# Antibody Fv design against a Sphingomonadales SPOR domain-containing protein

Target sequence: MDITKIEVPRERNEPVSPPPTLAHPARHWVQVATGKDISALAFDWRRIARKADKLLDGKGPFTTPWVEANRLLAGPYDTASAARLVVNQLKENGIDSFTFTSDAGQEIAPLD

Starting Fv, with heavy chain (HC) and light chain (LC) each numbered sequentially: VH: QVQLVQSGAEVKKPGSSVKVSCKASGYISRSDLAHWVRQAPGQGLEWMGWIMPYYDITQYNEKFKGRVTITADKSTSTAYMELSSLRSEDTAVYYCARGRKFAEYWGQGTTVTVSS VL: DIQMTQSPSSLSASVGDRVTITCKASQNIYYELAWYQQKPGKAPKSLISSADYLQSGVPSRFSGSGSGTDFTLTISSLQPEDFATYFCQQYRRSPYTFGQGTKVEIK

This is the structural model for those sequences.
């Protein structure tokens, strides 16, 4: 009996990063909420994604530390302009947000 | 659209404190930062810190650590900057500014003069 | 801290001239750079964010370019109202430092 066929789960929902010195473009995100409590951000994501009327489908949620809190992120987006377009579209749905650009190789964890 | 009105000019003695207010009118995003920036006479701009009033999160320029306190009152849409242990080199125009990341909108400035 | 160095410190130009101002960051700031205009006795005014994104109401003769550490503000045809001091600012990492400024004067 072969027990080695169990598929290893993905460690994270973020893309596999190439080496930082080679992979470079910066990745761009939309910050839709801020908060100290990661479990509260999960509820925030469900509320915000529902209000966003599919604008955020397949785009998250992700988190990363910021100051004494965490960013709740949608993305990644290929360009700063693409992220800014999403910010403007979310505003039309009554959702305040802003862009964030991650460092090359910066770990940004899926929030599941 | 957003207007920022600051409190009036102040003359202070060394060792004292000053507290400058900045009242916003118009639409204020939950994501807005309120920045404080100063400009000494004939010199450039110096970032002091920001507050994100909706979340009550602050970040300070370490140069001012222990002397600057930035607060906000969401009910009056007013941000405050208090600078203590004033020195003559703190003589400057103090600006508040608002924006989601950078300073999109600026107040008129508050002149603070520190002299013996 | 990230140091922001502007060049030149001042320049003299005539109406209609093309003006170029540079800003160099001591570390990679990606695209997180803003440009401001300040006239004597007045607060700064935001011109450009994200290195190249023109703010609402800013004339199209203003443009920005660059990424990483090297950035440029260009005024394609200088107008009388453009004589001012211009500042860059990085907002990548605290403290959000400004360049020392570039004064654009009438020739």
């Amino acid at each position: 009996m072969d027990i080695t066929k169990i598929e290893v789960p993905r460690e994270r929902n973020e893309p596999v990063s190439p080496p930082p010195t080679l992979a470079h473009p910066a990745r761009h995100w939309v910050q839709v909420a801020t908060g100290k409590d990661i479990s509260a951000l999960a509820f925030d994501w469900r509320r915000i994604a529902r209000k966003a009327d599919k604008l955020l489908d397949g785009k998250g949620p992700f988190t990363t530390p910021w100051v004494e809190a965490n960013r709740l992120l949608a993305g990644p987006y290929d360009t700063a302009s693409a992220a800014r377009l999403v910010v403007n579209q979310l505003k039309e749905n009554g959702i305040d947000s802003f862009t964030f650009t991650s460092d090359a190789g910066q770990e940004i964890a899926p929030l599941d | 659209q957003v207007q920022l009105v600051q409190s009036g000019a102040e003359v202070k003695k060394p060792g004292s404190s000053v507290k400058v207010s900045c009242k916003a009118s118009g639409y204020i995003s939950r994501s807005d930062l309120a920045h404080w920036v100063r400009q000494a006479p004939g010199q450039g701009l110096e970032w002091m810190g920001w507050i994100m009033p909706y979340y009550d999160i602050t970040q300070y320029n370490e140069k001012f650590k222990g002397r600057v306190t930035i607060t906000a009152d969401k009910s009056t849409s007013t941000a405050y900057m208090e600078l203590s242990s004033l020195r003559s080199e703190d003589t400057a125009v103090y600006y508040c500014a608002r924006g989601r990341k950078f300073a999109e909108y600026w107040g008129q400035g508050t002149t603070v003069t520190v002299s013996s | 801290d990230i140091q922001m160095t502007q060049s030149p410190s001042s320049l003299s130009a005539s109406v209609g001239d093309r003006v170029t101002i540079t800003c160099k960051a001591s570390q990679n700031i990606y695209y997180e750079l803003a440009w401001y205009q300040q006239k004597p006795g007045k607060a700064p005014k935001s011109l450009i964010s994200s290195a190249d994104y023109l703010q609402s109401g800013v004339p199209s003769r203003f443009s920005g370019s660059g990424s990483g550490t090297d950035f440029t503000l260009t005024i394609s045809s200088l107008q009388p109202e453009d004589f001012a001091t211009y500042f860059c600012q990085q907002y990548r990492r605290s403290p959000y430092t400004f360049g020392q400024g570039t004064k654009v004067e009438i020739k």

All structures and effects here came from comparing computed models of the complex, and none was measured.

## Trial 1: HC S31→V and HC R100→W

HC S31 in CDR-H1 and HC R100 in CDR-H3 both rested against F98, on a target strand. Changing them to valine and tryptophan was predicted to make a far looser binder than the running best, at this point the starting design.

The variant had no reliable placement on the target, so its contacts could not be read. Two bulkier residues may have crowded F98, but neither edit could be blamed alone. Both were dropped.

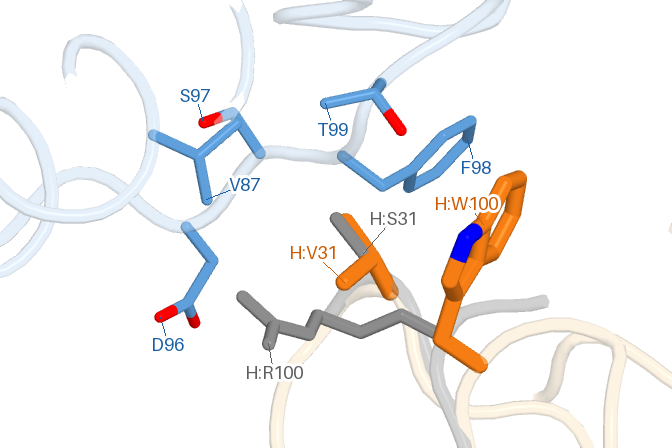
HC S31→V and HC R100→W near target V87, D96, S97, F98 and T99, with old side chains in gray, new ones in orange and target residues in blue. Only one of the repeated predictions is pictured each time, with dashes for its possible hydrogen bonds; only those that persist from model to model count as bonds in the text.

## Trial 2: HC M52→L

HC M52 in CDR-H2 lay against the target's aromatic W66 and F98. In silico, leucine here lowered affinity, and methionine stayed.

Leucine only grazed target T34 and W66 and no longer reached F98. HC Y55 gained a hydrogen bond to the target T34 backbone, while HC K101 lost one to target T99. The shorter, branched side chain probably fitted against the rings less well than flexible methionine.

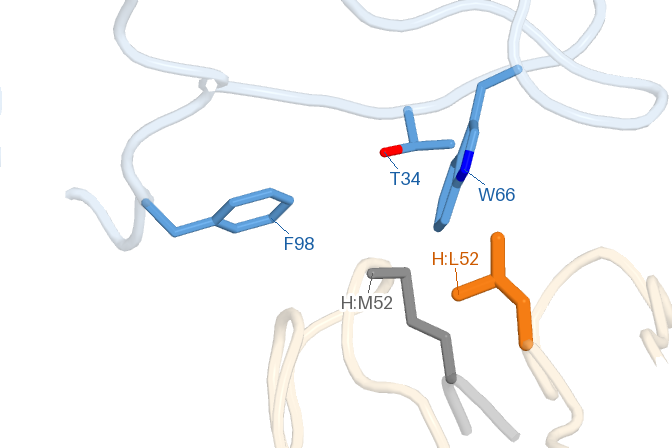
HC M52→L with target T34, W66 and F98.

## Trial 3: HC T58→S

HC T58 in CDR-H2 just brushed V67, in a target loop. The computed verdict on serine was inconsequential, and the edit was not kept.

Serine made only glancing contact with target V67 and E68. The methyl group it lacked had probably contributed little at this edge of the interface.

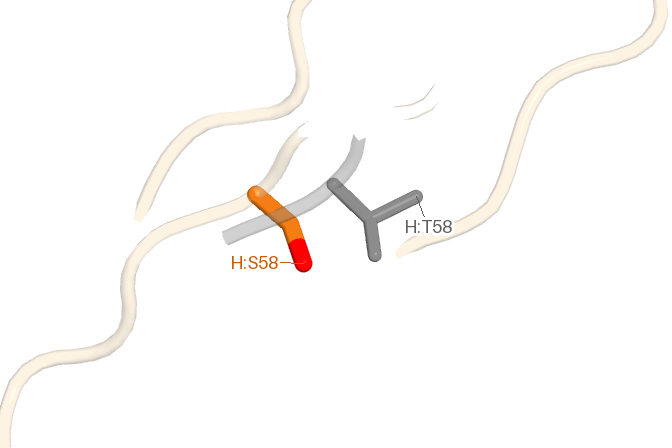
HC T58→S, with no target residue near enough to be drawn.

## Trial 4: HC Y55→Q

HC Y55 in CDR-H2 leaned on T34, in a target strand. With glutamine in its place, predicted affinity held, and the running best was unchanged.

Glutamine lay against target G35 instead. HC S31 lost contact with target F98, and HC K101 gave up its hydrogen bonds to target T99 and came near the like-charged target R71. The contacts did not explain why this cost so little, but an aromatic ring seemed unnecessary at HC position 55.

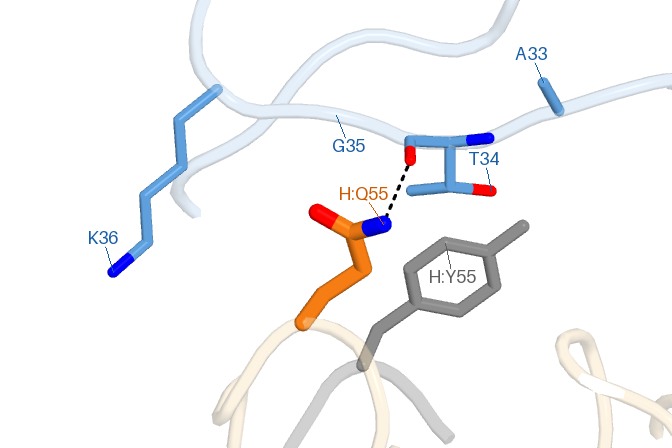
HC Y55→Q beside target A33, T34, G35 and K36.

## Trial 5: HC S29→A and LC Y30→W

HC S29 in CDR-H1 touched and hydrogen-bonded to target D96. LC Y30 in CDR-L1 sat against target A26, T101 and D103, with hydrogen bonds to D103 and the A104 backbone. Together, alanine and tryptophan made the modelled binder bind worse, and both were discarded.

Alanine held no stable contact. Tryptophan covered target A26, H28 and T101 but made neither of tyrosine's hydrogen bonds, and HC Y27 also lost its bond to target D96. Each edit removed a hydroxyl group, a plausible source of the loss, though their shares could not be separated.

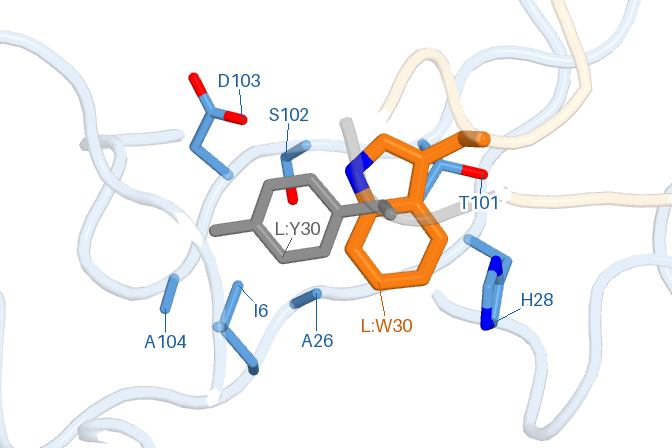
LC Y30→W among target A26, H28, T101, D103 and A104.

## Trial 6: HC M52→F

Phenylalanine replaced HC M52, the residue lying against target W66 and F98. This variant was expected to bind far worse, and it was set aside.

The model could not settle on a bound arrangement. A rigid ring may have been too bulky for the space. Taken with the leucine result, this suggested that the site needed a slender, flexible side chain more than hydrophobicity alone.

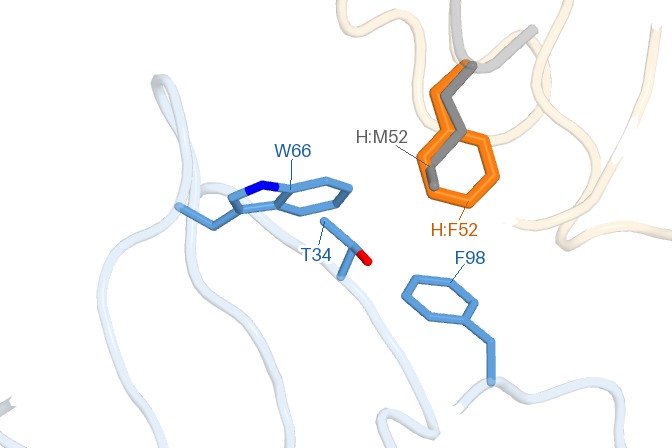
HC M52→F with target T34, W66 and F98.

## Trial 7: HC R100→P

HC R100, which rested on target F98, was changed to proline. The edit likely made a tighter binder, by the prediction, and the variant became the running best.

Proline only skimmed F98, so added contact did not explain the gain. It may have stiffened CDR-H3 in a useful shape, or helped by removing a long, charged side chain from a hydrophobic surface.

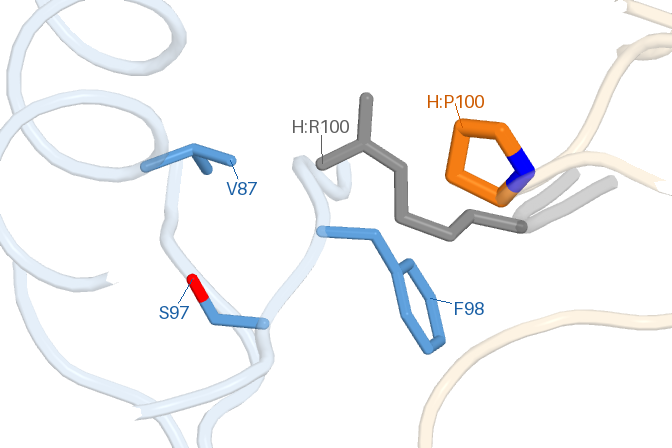
HC R100→P near target V87, S97 and F98.

## Trial 8: HC S29→K and LC Y30→R

In the running best, HC S29 touched target D96, and LC Y30 lay against target A26, T101 and D103. In silico, lysine and arginine at these positions lowered affinity sharply, and neither was retained.

No dependable complex emerged. Positive charges near two target aspartates might have looked complementary, but long, flexible side chains may have been poor substitutes for a small serine and a flat ring. As in trial 5, the two positions were not tested apart.

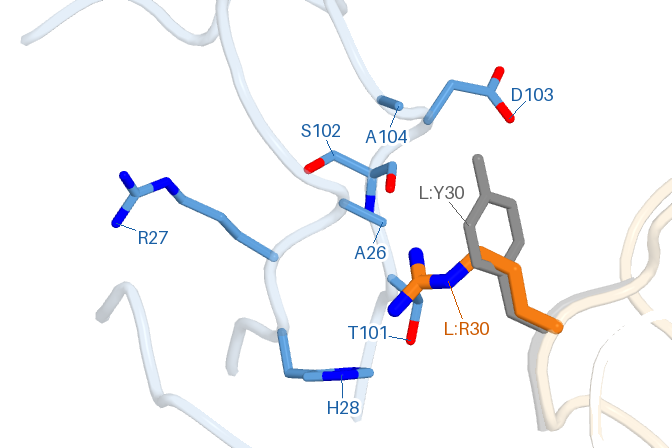
LC Y30→R, with the variant laid onto the earlier design's pose, near target A26, H28, T101 and D103.

## Trial 9: LC Y31→E and LC R93→N

LC Y31 in CDR-L1 grazed target H28, and LC R93 in CDR-L3 formed a salt bridge with target D103. The computed verdict on glutamate and asparagine together was beneficial, and both joined HC R100→P in the running best.

Glutamate touched target A80 and hydrogen-bonded to T101 on a target strand, while asparagine had no lasting contact. The new hydrogen bond may have helped, and the lost salt bridge may have been expendable because LC R92 also paired with D103. Neither edit was tested alone.

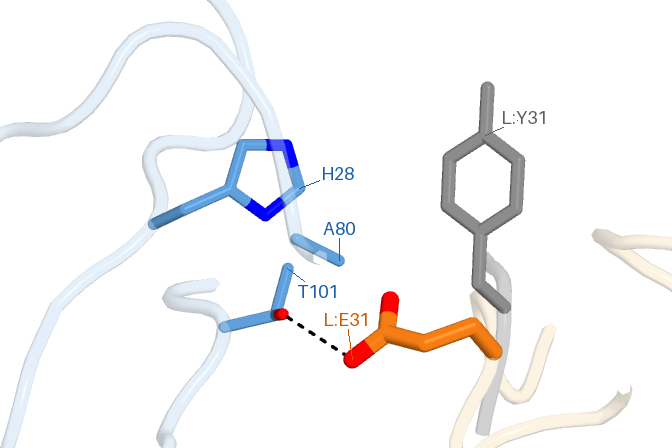
LC Y31→E with target H28, A80 and T101.

## Trial 10: HC I57→L and HC P100→F

HC I57 in CDR-H2 sat against target V67, and HC P100 against target F98. When leucine and phenylalanine went in, predicted affinity fell, so the running best stood.

Leucine contacted target E68 instead of V67, and phenylalanine spread over target V32, A33, S97 and F98. HC Y27 and S29 left target D96, while HC S31 and Y55 gained contacts along target T34 to K36. The ring's broader contact did not rescue the pair. Losing proline's constraint may have mattered, though the leucine could also have been responsible.

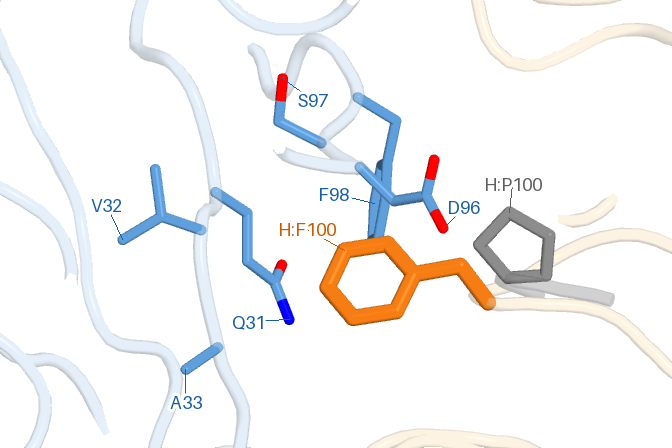
HC P100→F, with the old binder laid onto the new pose, near target V32, A33, S97 and F98.

## Trial 11: LC Y53→D

LC Y53 in CDR-L2 rested on R84 and hydrogen-bonded to N88, both in a target helix. Aspartate left the modelled binder binding no differently and was not adopted.

It kept contact with R84 and formed a salt bridge to it, but lost the bond to N88. The charge pair probably just offset what tyrosine had supplied.

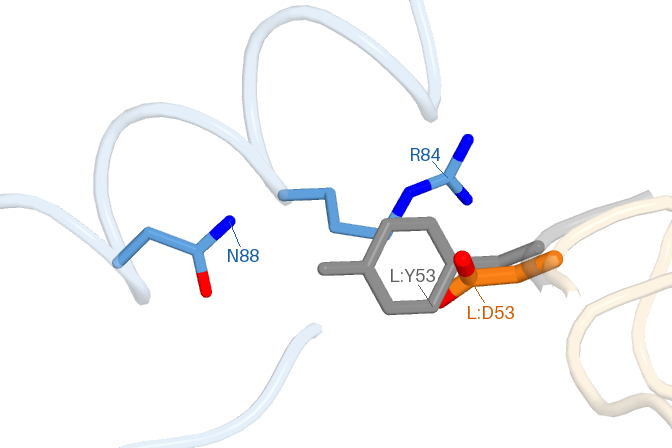
LC Y53→D with target R84 and N88.

## Trial 12: HC A34→V

HC A34 in CDR-H1 had no consistent contact with the target. The valine variant was expected to bind about the same, and alanine remained.

Valine did not engage the target either, although HC Q59 picked up contact with target V67. The position seemed to tolerate a little extra bulk without gaining from it.

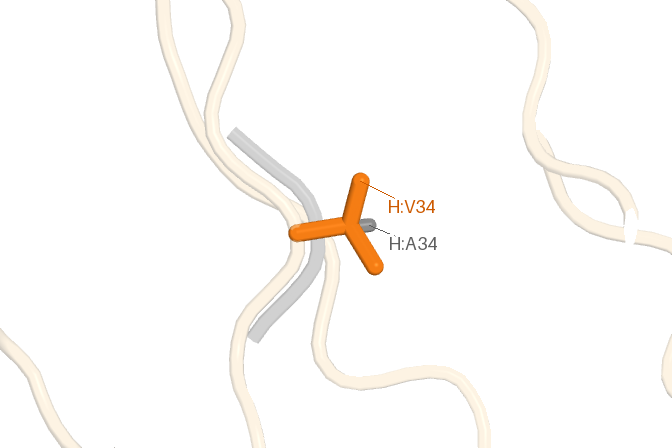
HC A34→V, with no target residue within drawing range.

## Trial 13: HC K101→L

HC K101 in CDR-H3 lay on target F98, with its positive charge close to that of target R71. Leucine was predicted to make a tighter binder than the running best, and it was carried forward.

Leucine nestled against both target W66 and F98, and the binder shifted on the target. HC R30 gained a salt bridge to target D44, and HC S31 met target T34 and hydrogen-bonded to its backbone, while HC Y27 and S29 let go of target D96. Replacing a repelled charge with a hydrophobic side chain probably suited this aromatic patch, though the shift may also have contributed.

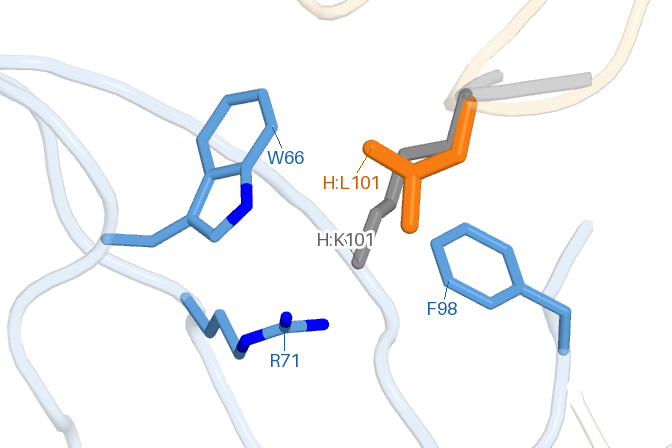
HC K101→L, with the old binder laid onto the new pose, beside target W66, R71 and F98.

## Trial 14: LC S49→Y

LC S49, a framework residue, made no persistent target contact. In silico, tyrosine here did not appreciably alter affinity, and the edit was left out.

Tyrosine reached target F98, LC S50 gained a hydrogen bond to target T99, and LC Y53 gained one to target N88. Why these additions brought no benefit was unclear; F98 may already have been well covered by CDR-H3.

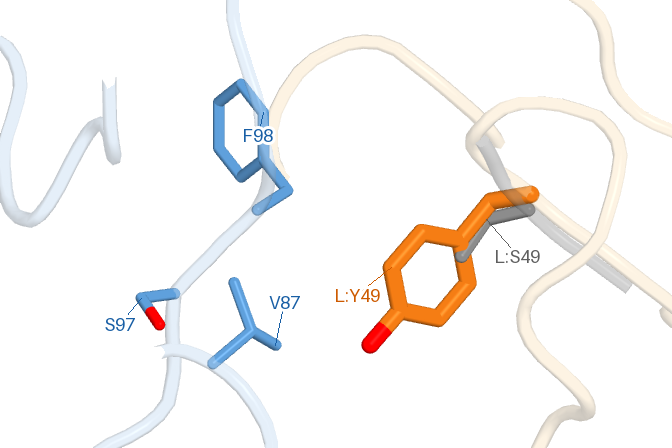
LC S49→Y near target V87, S97 and F98.

## Trial 15: HC L33→F and HC Y55→L

HC L33 in CDR-H1 sat against target W66, and HC Y55 against target G35 and K36. The computed verdict on phenylalanine and leucine together was detrimental, and both were rejected.

Phenylalanine touched target W66 and F98, while leucine lay on target T34 and G35 and made a backbone hydrogen bond to K36. HC E104 gained a salt bridge to target K91, but HC R30 lost its bridge to target D44 and HC S31 left target T34. The larger ring may have nudged CDR-H1 out of place. Glutamine had been tolerated at HC position 55 in an earlier design, but that did not clear leucine.

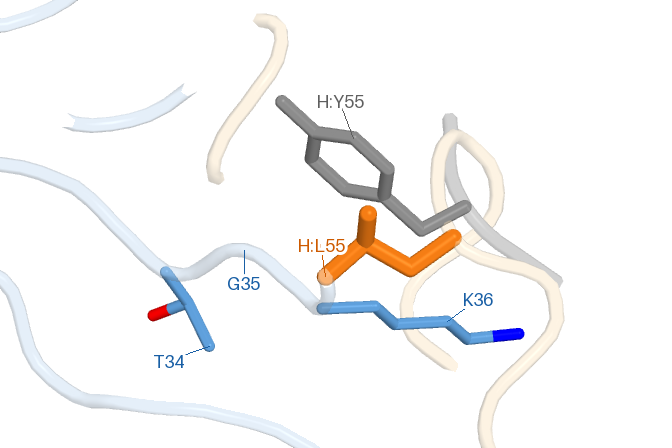
HC Y55→L, with the old binder laid onto the new pose, beside target T34, G35 and K36.

## The best design

The best design came from trial 13 and carried HC R100→P, HC K101→L, LC Y31→E and LC R93→N. It was predicted to bind far better than the starting Fv, with a confidently modelled interface.

Final sequences: VH: QVQLVQSGAEVKKPGSSVKVSCKASGYISRSDLAHWVRQAPGQGLEWMGWIMPYYDITQYNEKFKGRVTITADKSTSTAYMELSSLRSEDTAVYYCARGPLFAEYWGQGTTVTVSS VL: DIQMTQSPSSLSASVGDRVTITCKASQNIYEELAWYQQKPGKAPKSLISSADYLQSGVPSRFSGSGSGTDFTLTISSLQPEDFATYFCQQYRNSPYTFGQGTKVEIK

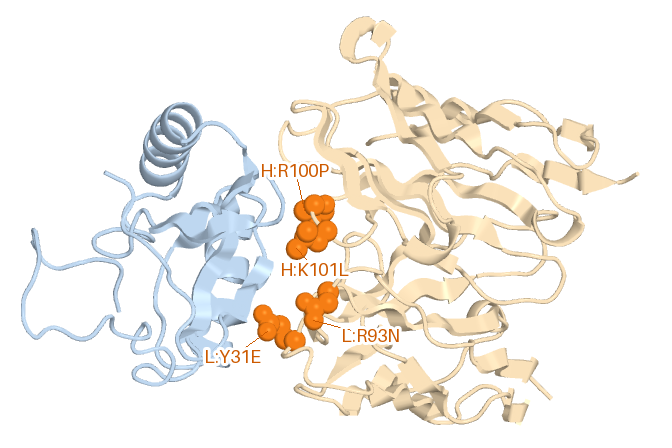
The whole final complex, with the target in pale blue, the binder in pale orange and side chains that differ from the start as orange spheres.

## What the target wants from a binder

The predictions favored hydrophobic cover of target W66 and F98, supplied by HC L33, W50, P100, L101 and F102. The clearest single-edit gains came from proline at HC position 100 and from leucine at HC position 101, where lysine had sat near target R71. Methionine was preferred at HC position 52, although it ended up against target T34.

Around that patch, the favored design made polar contacts. LC E31 hydrogen-bonded along the target strand from T99 to T101, and LC Y30 and R92 held target T101 and D103. HC S31 bonded to the target T34 backbone, while HC R30 and LC D52 formed salt bridges with target D44 and R84. The contacts with target D96 and the LC R93 salt bridge appeared dispensable, and HC positions 34 and 58 and LC positions 49 and 53 tolerated the substitutions tried.

The predictions argued against leucine or phenylalanine at HC position 52 and against replacing HC S29 and LC Y30 together. They also disfavored the variants with new aromatic rings at HC position 33 or 100, though each carried a second edit. Overall, they favored close fit and compatible charge around target W66 and F98 over added bulk.